Q: The target is dual specificity protein phosphatase 22-like from Hydra vulgaris.

Target sequence: MGNGMNKVLPGLFIGSLEDSQDENQIKSNNITHILSLLDEPPELKPFLQNLKYKSIIIQNLPGQNMMQYFHECIAFIHRGRLSEGNVLVHCDTGSSRASTVCIAYIMTIADVDPRSALRYLKAMRNIVRPNHGFRIQLVLYHRMEISEVRDALIEVFGDINPADGAEIKKVLAGLS

Starting minibinder: MSPKTEKVMKELYKFLKKAGNDGPLIFIKFLRENSEHVKEILEEFDDDDDDDDDFDVDSLFDN

Here is the predicted structure of the unmutated complex.
């Protein structure tokens, strides 16, 4: 198995369009939820038809409004992680659109700043590089909206597991 | 973060919350017109990687 999708946290993976279409990876990683961020809807192959699927149509361009989707994407990820299966978040290459959503999720559940979330995600997938418009939107989200989204997650799904934040802190301490 | 940059952030946030998919050119124009503040915003995101530290805001407008 080559360098396919990468594990971000227990129950959460990030990858490319190719990874999302790879039946072996989907099955071996027990992926049951797919969040897709692409310019156009992906082909839904037969082996994907029973998965929980969310598709955001958005370009990898700095002017694109990604922040409007953060809450619903974060809720989809969180719901999937609480299920008996696992979540894949992907875009074309898994470097910008998918990574932006994963960073927003990490900040929300682990209460870490944008820089720490990016450093953590790059440690899991080294090509992670959100475009600079998306980076601005992550800072805006962190400063202006994150508490409301976190509170909404807790209201719907219950208390956030502190093990994720502890694991992120542990990994960050080892990177220096 | 400076008070002027915090004001710019609040304006950007309000715009994006209202805009939906409308106005990507308006968003980019706003960033260009506030480039020093945008640089300060991006510094909160800067990773230890040197490539990100040399970011020129004007590159956001290159196609």
């Amino acid at each position: 198995m080559g360098n396919g999708m990468n594990k971000v946290l227990p129950g959460l993976f990030i990858g490319s369009l190719e990874d999302s279409q790879d039946e072996n990876q989907i099955k071996s990683n027990n992926i049951t939820h797919i969040l897709s961020l692409l310019d156009e809807p992906p082909e839904l192959k037969p082996f994907l038809q029973n998965l929980k699927y969310k598709s955001i149509i958005i370009q990898n361009l700095p002017g694109q409004n990604m922040m409007q989707y953060f809450h619903e994407c974060i809720a989809f990820i969180h719901r999937g992680r609480l299920s008996e299966g696992n979540v894949l978040v992907h875009c074309d290459t898994g470097s910008s659109r998918a990574s932006t959503v994963c960073i927003a999720y990490i900040m929300t559940i682990a209460d870490v700043d944008p820089r720490s979330a990016l450093r953590y995600l790059k440690a899991m997938r080294n090509i992670v590089r959100p475009n600079h418009g998306f980076r601005i939107q992550l800072v805006l989200y962190h400063r202006m909206e994150i508490s409301e989204v976190r509170d909404a997650l807790i209201e719907v799904f219950g208390d956030i597991n502190p093990a994720d934040g502890a694991e992120i802190k542990k990994v960050l301490a080892g990177l220096s | 973060m400076s008070p002027k940059t915090e004001k710019v952030m609040k304006e950007l946030y309000k715009f994006l919350k209202k805009a939906g998919n409308d106005g990507p050119l308006i968003f980019i124009k706003f960033l260009r017109e506030n480039s020093e503040h945008v640089k300060e915003i991006l510094e909160e995101f800067d990773d230890d990687d040197d490539d990100d530290d040399d970011f020129d805001v004007d590159s956001l407008f290159d196609n």

A: All structures and binding changes discussed here are computed predictions, not measurements.

Q: Does F45→I in the binder improve binding, or is it a liability?

A: It improves predicted binding and becomes the baseline. In helix 2, either side chain sits against target P114, L118, R135, L138 and V139, so the smaller, branched isoleucine may simply fit this largely hydrophobic pocket better. Next door, binder E44 gains a backbone hydrogen bond with target R115 and binder D46 a salt bridge with target R135, although binder D52 loses its bridge to target R129.

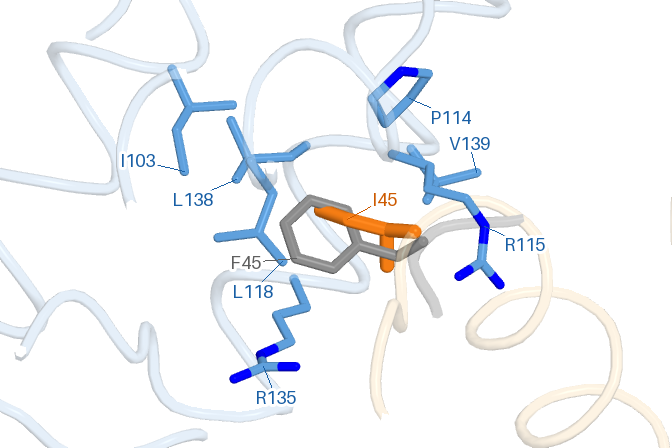
F45→I amid target P114, L118, R135, L138 and V139, with the old side chain gray, the new one orange and target residues blue. Each close-up shows one of several predicted models, with close polar atoms joined by dashes; the description keeps to bonds found in a majority of the models.

Q: Is the K4→Q + M9→V + F27→I + F61→L variant a better binder than the baseline?

A: No, they are predicted to be on par, so the baseline stays. In helix 1, valine 9 keeps target L140 and trades R143 for M144. Isoleucine 27 only grazes target G63, and binder positions 4 and 61 have little or no contact either way.

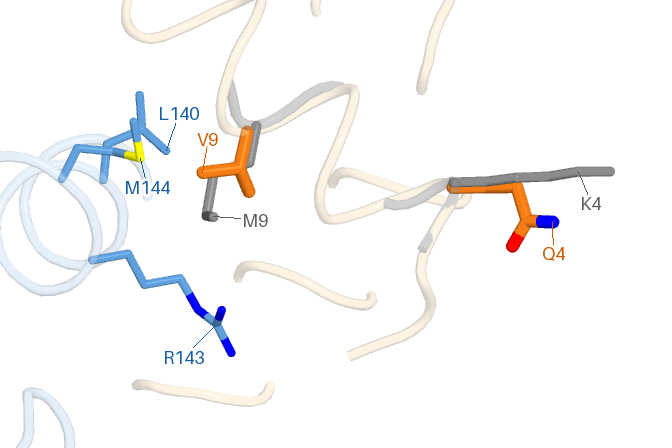
M9→V and K4→Q, with target L140, R143 and M144.

Q: Is K10→R + E44→V + I45→L + D46→L an improvement or a regression?

A: A large predicted regression. Arginine 10 and leucine 45 keep their predecessors' partners, but replacing binder E44 and D46 removes salt bridges to target R143 and R135. Those lost charges are a plausible cause, despite new bridges farther along the binder's acidic stretch.

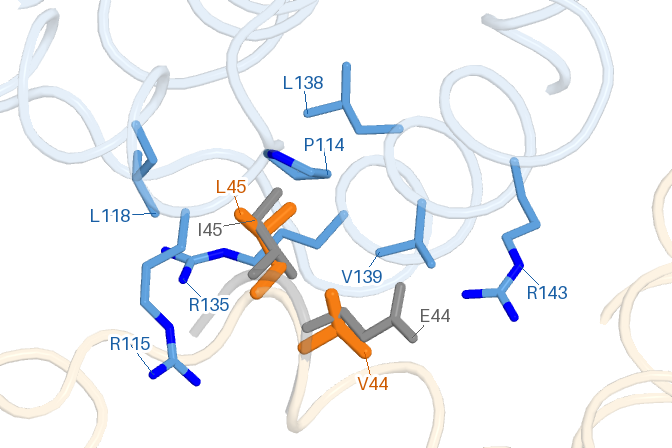
I45→L and E44→V, with target R115, L118, R135, V139 and R143.

Q: Is L12→K + Y13→F + L31→F + L42→I bad news for binding?

A: Yes, the prediction is much worse. Binder positions 12 and 31 lose their hydrophobic contacts with target L140 and I136, and position 42 loses target R135. Phenylalanine 13 keeps tyrosine's packing but lacks the hydroxyl that bonded to target E145. Any of these losses could contribute.

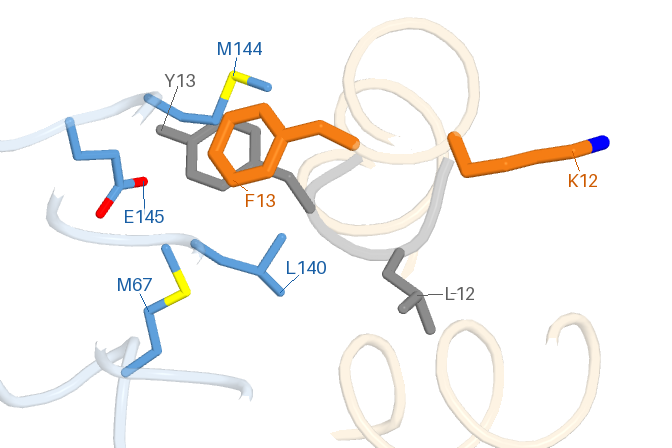
Y13→F and L12→K, with target M67, L140, M144 and E145.

Q: True or false: P24→M + E43→K + D56→E + V57→T would outperform the baseline.

A: True, it is predicted to bind better, and all four substitutions carry forward. In helix 2, proline 24 touched target G63, while the longer methionine also reaches target L61. Binder position 43 keeps its backbone hydrogen bond to target R115, and positions 56 and 57 make no lasting contact. The added packing may help, but no substitution can take sole credit.

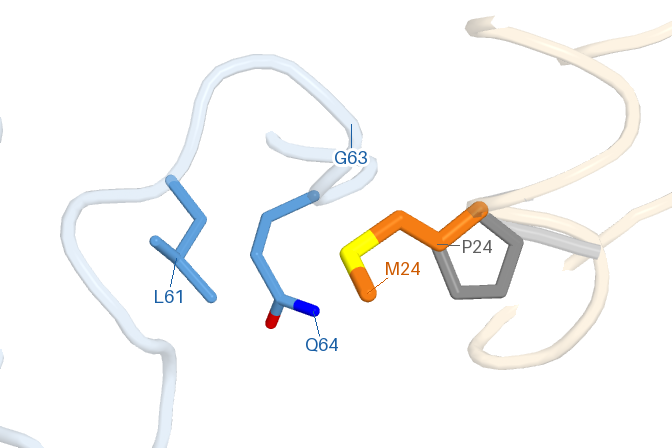
P24→M, with target L61, G63 and Q64.

Q: Does G20→S + F27→L + L31→R + L60→V do anything to binding at all?

A: Yes, it greatly weakens predicted binding. Serine 20 and leucine 27 retain the earlier contacts, but arginine 31 leaves target I136 to hydrogen-bond with target H132. Binder L16, K17 and N21 also lose contacts. Putting a charge in place of hydrophobic cover for I136 may be part of the cost.

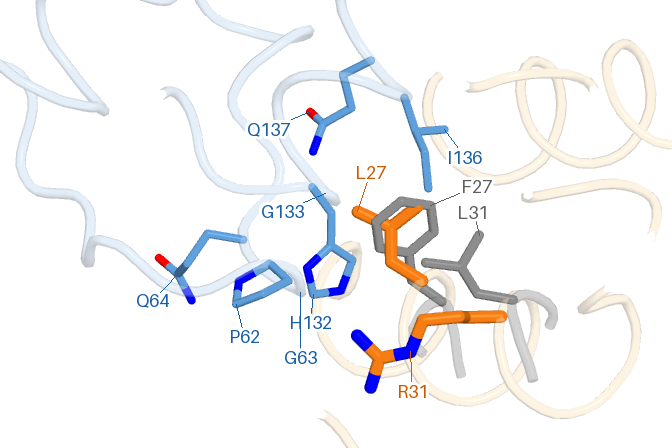
F27→L and L31→R, with target G63, H132 and I136.

Q: Does E6→Q + L42→Y + E44→R + D47→L help, or is it a liability?

A: It is a severe predicted liability. No reliable bound arrangement emerges, so the new contacts are unknown. In the baseline, binder E6 and E44 both pair with target R143; neutralizing one and reversing the other's charge could be costly, as could enlarging binder L42 beside target R135 and I136.

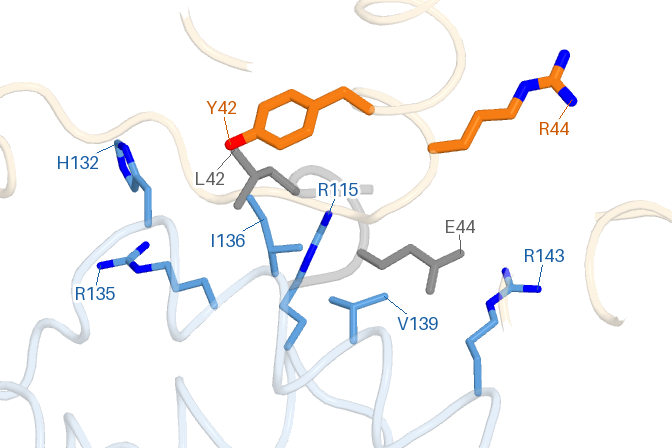
E44→R and L42→Y laid onto the earlier design's pose, with target R115, R135, I136 and R143.

Q: Does D62→S make a better binder than the baseline?

A: No, the predictions are level, and the baseline stays. Neither side chain at this helix 4 position steadily engages the target. Binder I41 loses contact with target I136 at no evident cost.

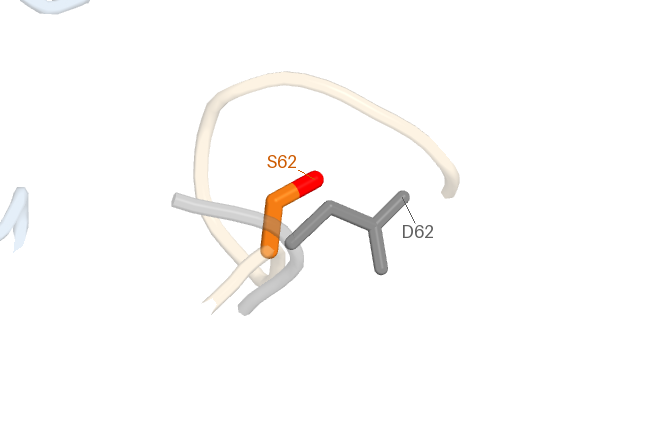
D62→S, with no target residue near enough to draw.

Q: Is M24→P + F27→A + K43→E + N63→Q a step forward or back?

A: A large step back in modelled binding. Proline 24 exchanges target L61 for Q64, the small alanine 27 no longer reaches target G63, and binder I28 loses target P62. Together these suggest that helix 2 has a looser hold on this target loop.

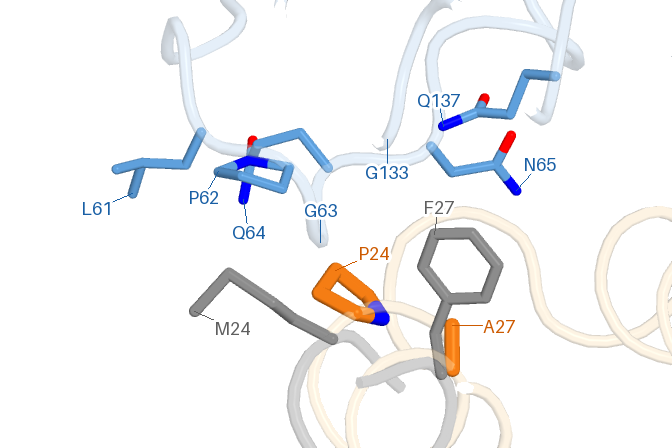
M24→P and F27→A, with target L61, P62, G63 and Q64.

Q: Does L16→H + N21→F + L42→W + D47→E spell trouble?

A: Yes, predicted binding falls sharply. Phenylalanine cannot replace the hydrogen bonds from binder loop residue N21 to target Q68 and Y69, and binder Y13 loses its bond to target E145. Histidine 16 keeps leucine's partners. Tryptophan 42 adds target H132 and glutamate 47 bridges to target K122, apparently without compensating.

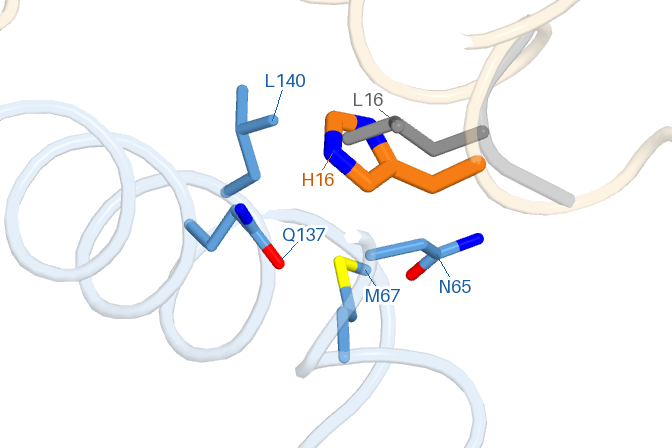
L16→H, with target N65, M67 and Q137.

Q: True or false: M9→E + Y13→V + L31→F + I45→Y would beat the baseline.

A: False, it is predicted to do far worse. The binder cannot be placed with confidence, so any explanation rests on the old contacts. Tyrosine may crowd the pocket that held binder I45, glutamate 9 brings charge near target L140, and valine 13 cannot reproduce the hydrogen bond to target E145.

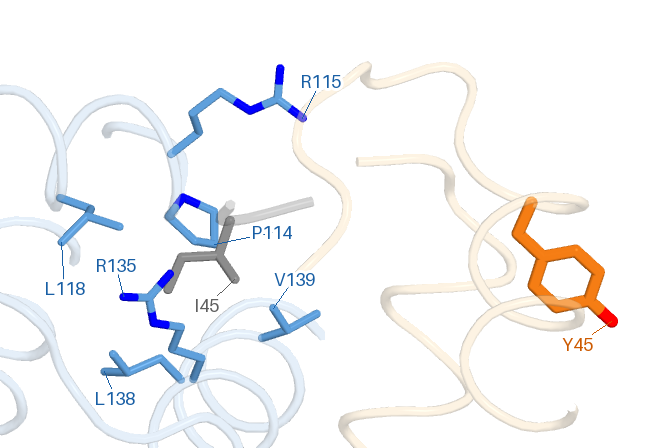
I45→Y laid onto the earlier design's pose, with target P114, L118, R135, L138 and V139.

Q: Does L60→R have any effect on binding?

A: Not really; it is predicted to be neutral and is not kept. Both side chains merely brush target P62 from helix 4, which may be why a charge is tolerated. Binder F61 gains target P62 and H132, while binder I41 loses target I136.

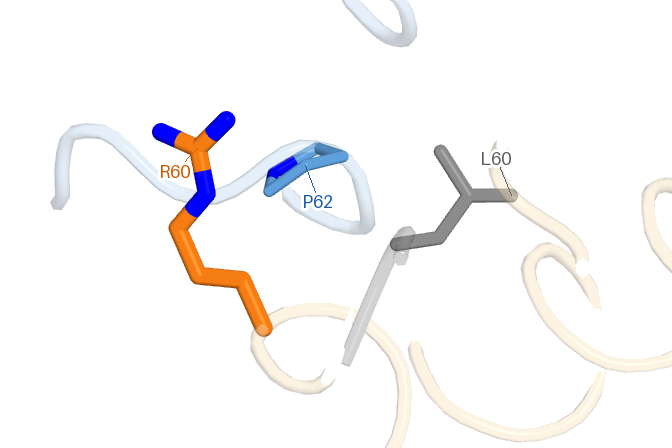
L60→R near target P62, with the old binder laid onto the new pose.

Q: Is A19→G + F27→Y + L42→N + L60→F an asset or a liability?

A: A predicted liability. Tyrosine 27 adds contact with target P62 and a hydrogen bond to the target's G133 backbone, and phenylalanine 60 reaches target L61. However, polar asparagine 42 loses target R135, and binder K17, G20 and N21 lose links to target M67, N65 and Y69. A flexible glycine at position 19 might unsettle that end of helix 1.

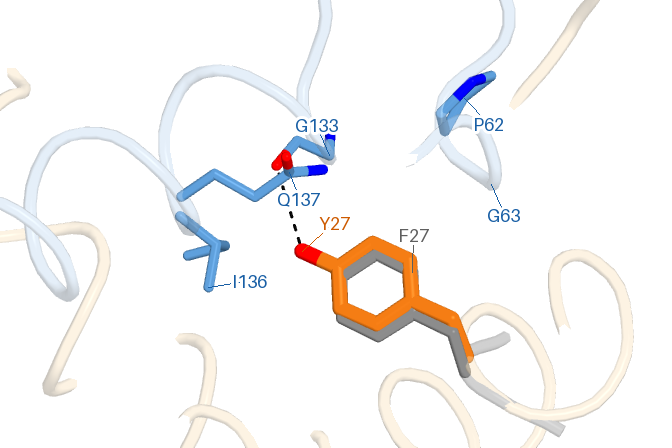
F27→Y, with target P62, G63 and G133.

Q: Is the Y13→R + K14→D + M24→P + F27→V version a better binder?

A: No, it is expected to be a poorer one. Arginine 13 still lies against target M67 and M144 but loses E145, and proline 24 gives up target L61. Binder L16 and K17 also part from target M67, so thinner hydrophobic packing may contribute. Valine 27 retains target G63, and binder position 14 stays off the interface.

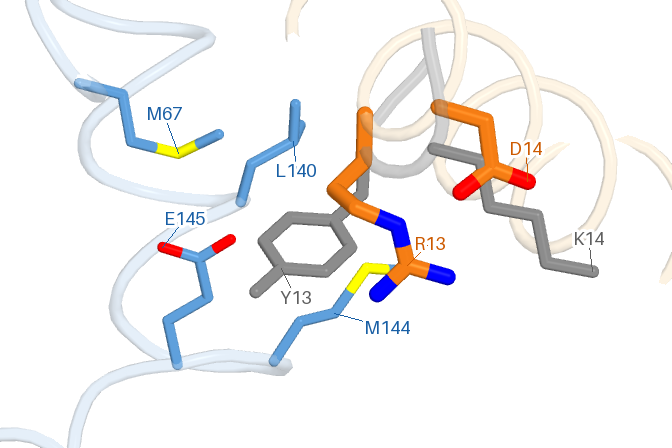
Y13→R and K14→D, with target M67, M144 and E145.

Q: Is M24→Q an improvement or a regression?

A: Neither; it is computed to be on par, so methionine stays. Glutamine keeps target G63, loses L61 and hydrogen-bonds to Q64. Reaching target L61 therefore seems dispensable, at least when a polar contact takes its place.

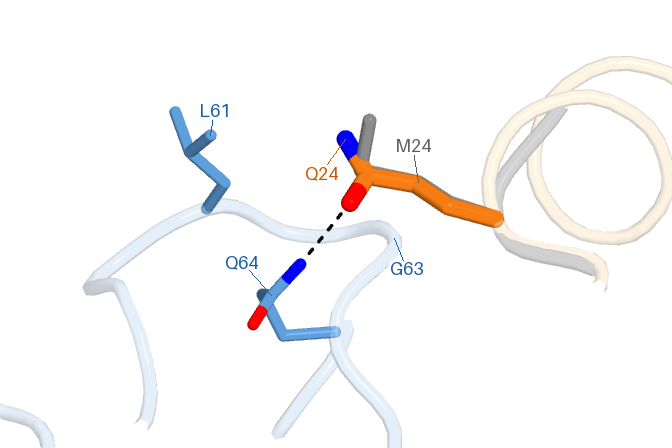
M24→Q, with target L61, G63 and Q64.

Q: Is E6→D + M24→L + L31→F + F55→K bad news?

A: Yes, predicted binding is weaker. The shorter aspartate 6 loses the salt bridge to target R143, leucine 24 misses target L61, and lysine 55 gives up the ring's contact with target H132. Phenylalanine 31 still meets target I136. Their separate effects cannot be told apart.

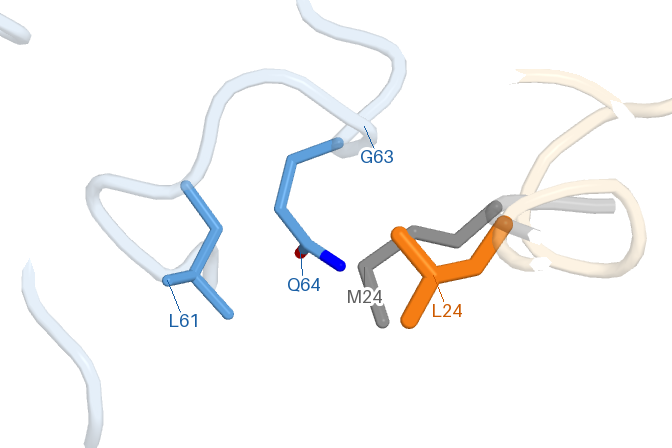
M24→L, with target L61, G63 and Q64.

Q: True or false: Y13→R + N21→D + E44→D + N63→Q would outperform the baseline.

A: False, it is predicted to underperform. Here arginine 13 forms a salt bridge with target E145, but binder positions 13, 16 and 17 all lose target M67. Aspartate 21 drops the bonds to target Q68 and Y69, and aspartate 44 the bridge to target R143. These losses seem to outweigh the new bridge and glutamine 63's closer contact with target P62.

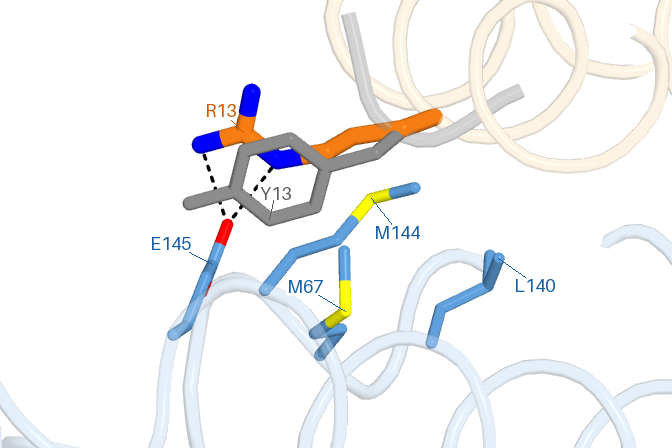
Y13→R, with target M67, M144 and E145.

Q: Which design comes out best overall?

A: The one carrying F45→I and P24→M + E43→K + D56→E + V57→T. It has a confidently modelled interface and is predicted to bind far better than the starting design.

Its sequence: MSPKTEKVMKELYKFLKKAGNDGMLIFIKFLRENSEHVKEILKEIDDDDDDDDDFETDSLFDN

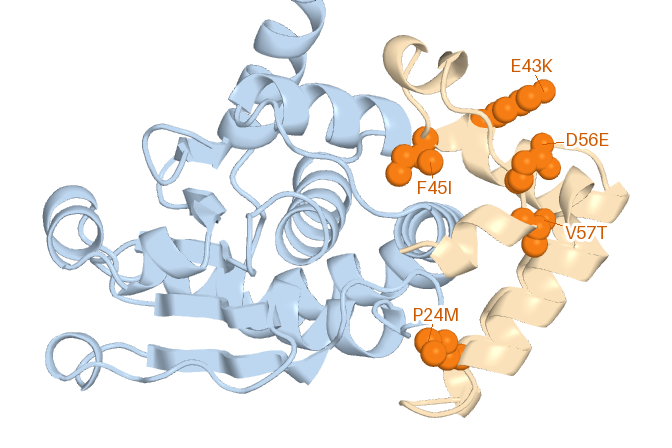
The whole final complex, with the target pale blue, the binder pale orange and side chains that differ from the start as orange spheres.

Q: What does this target want from a binder?

A: The predictions favor hydrophobic packing bordered by well-placed polar groups. The clearest evidence is at binder position 45, where isoleucine beats phenylalanine in the pocket around target L118, L138 and V139.

Most other preferences are inferred from combined substitutions. They favor leucines at binder positions 31 and 42 against target I136, and nonpolar residues at 9 and 12 against target L140. Binder Y13 usefully combines packing on target M67 with a hydrogen bond to target E145, while binder N21 bonds to target Q68 and Y69. Glutamates at binder positions 6 and 44 reach target R143, and binder D46 pairs with target R135. Along the target loop around G63, methionine or glutamine suits binder position 24, with a sizeable hydrophobic residue at 27.

The predictions discourage removing, shortening or reversing those acids, putting charges on the hydrophobic contacts, and disturbing the binder's hold around target N65 and M67. Binder positions 60 and 62 look tolerant, although the single substitutions there bring no predicted gain.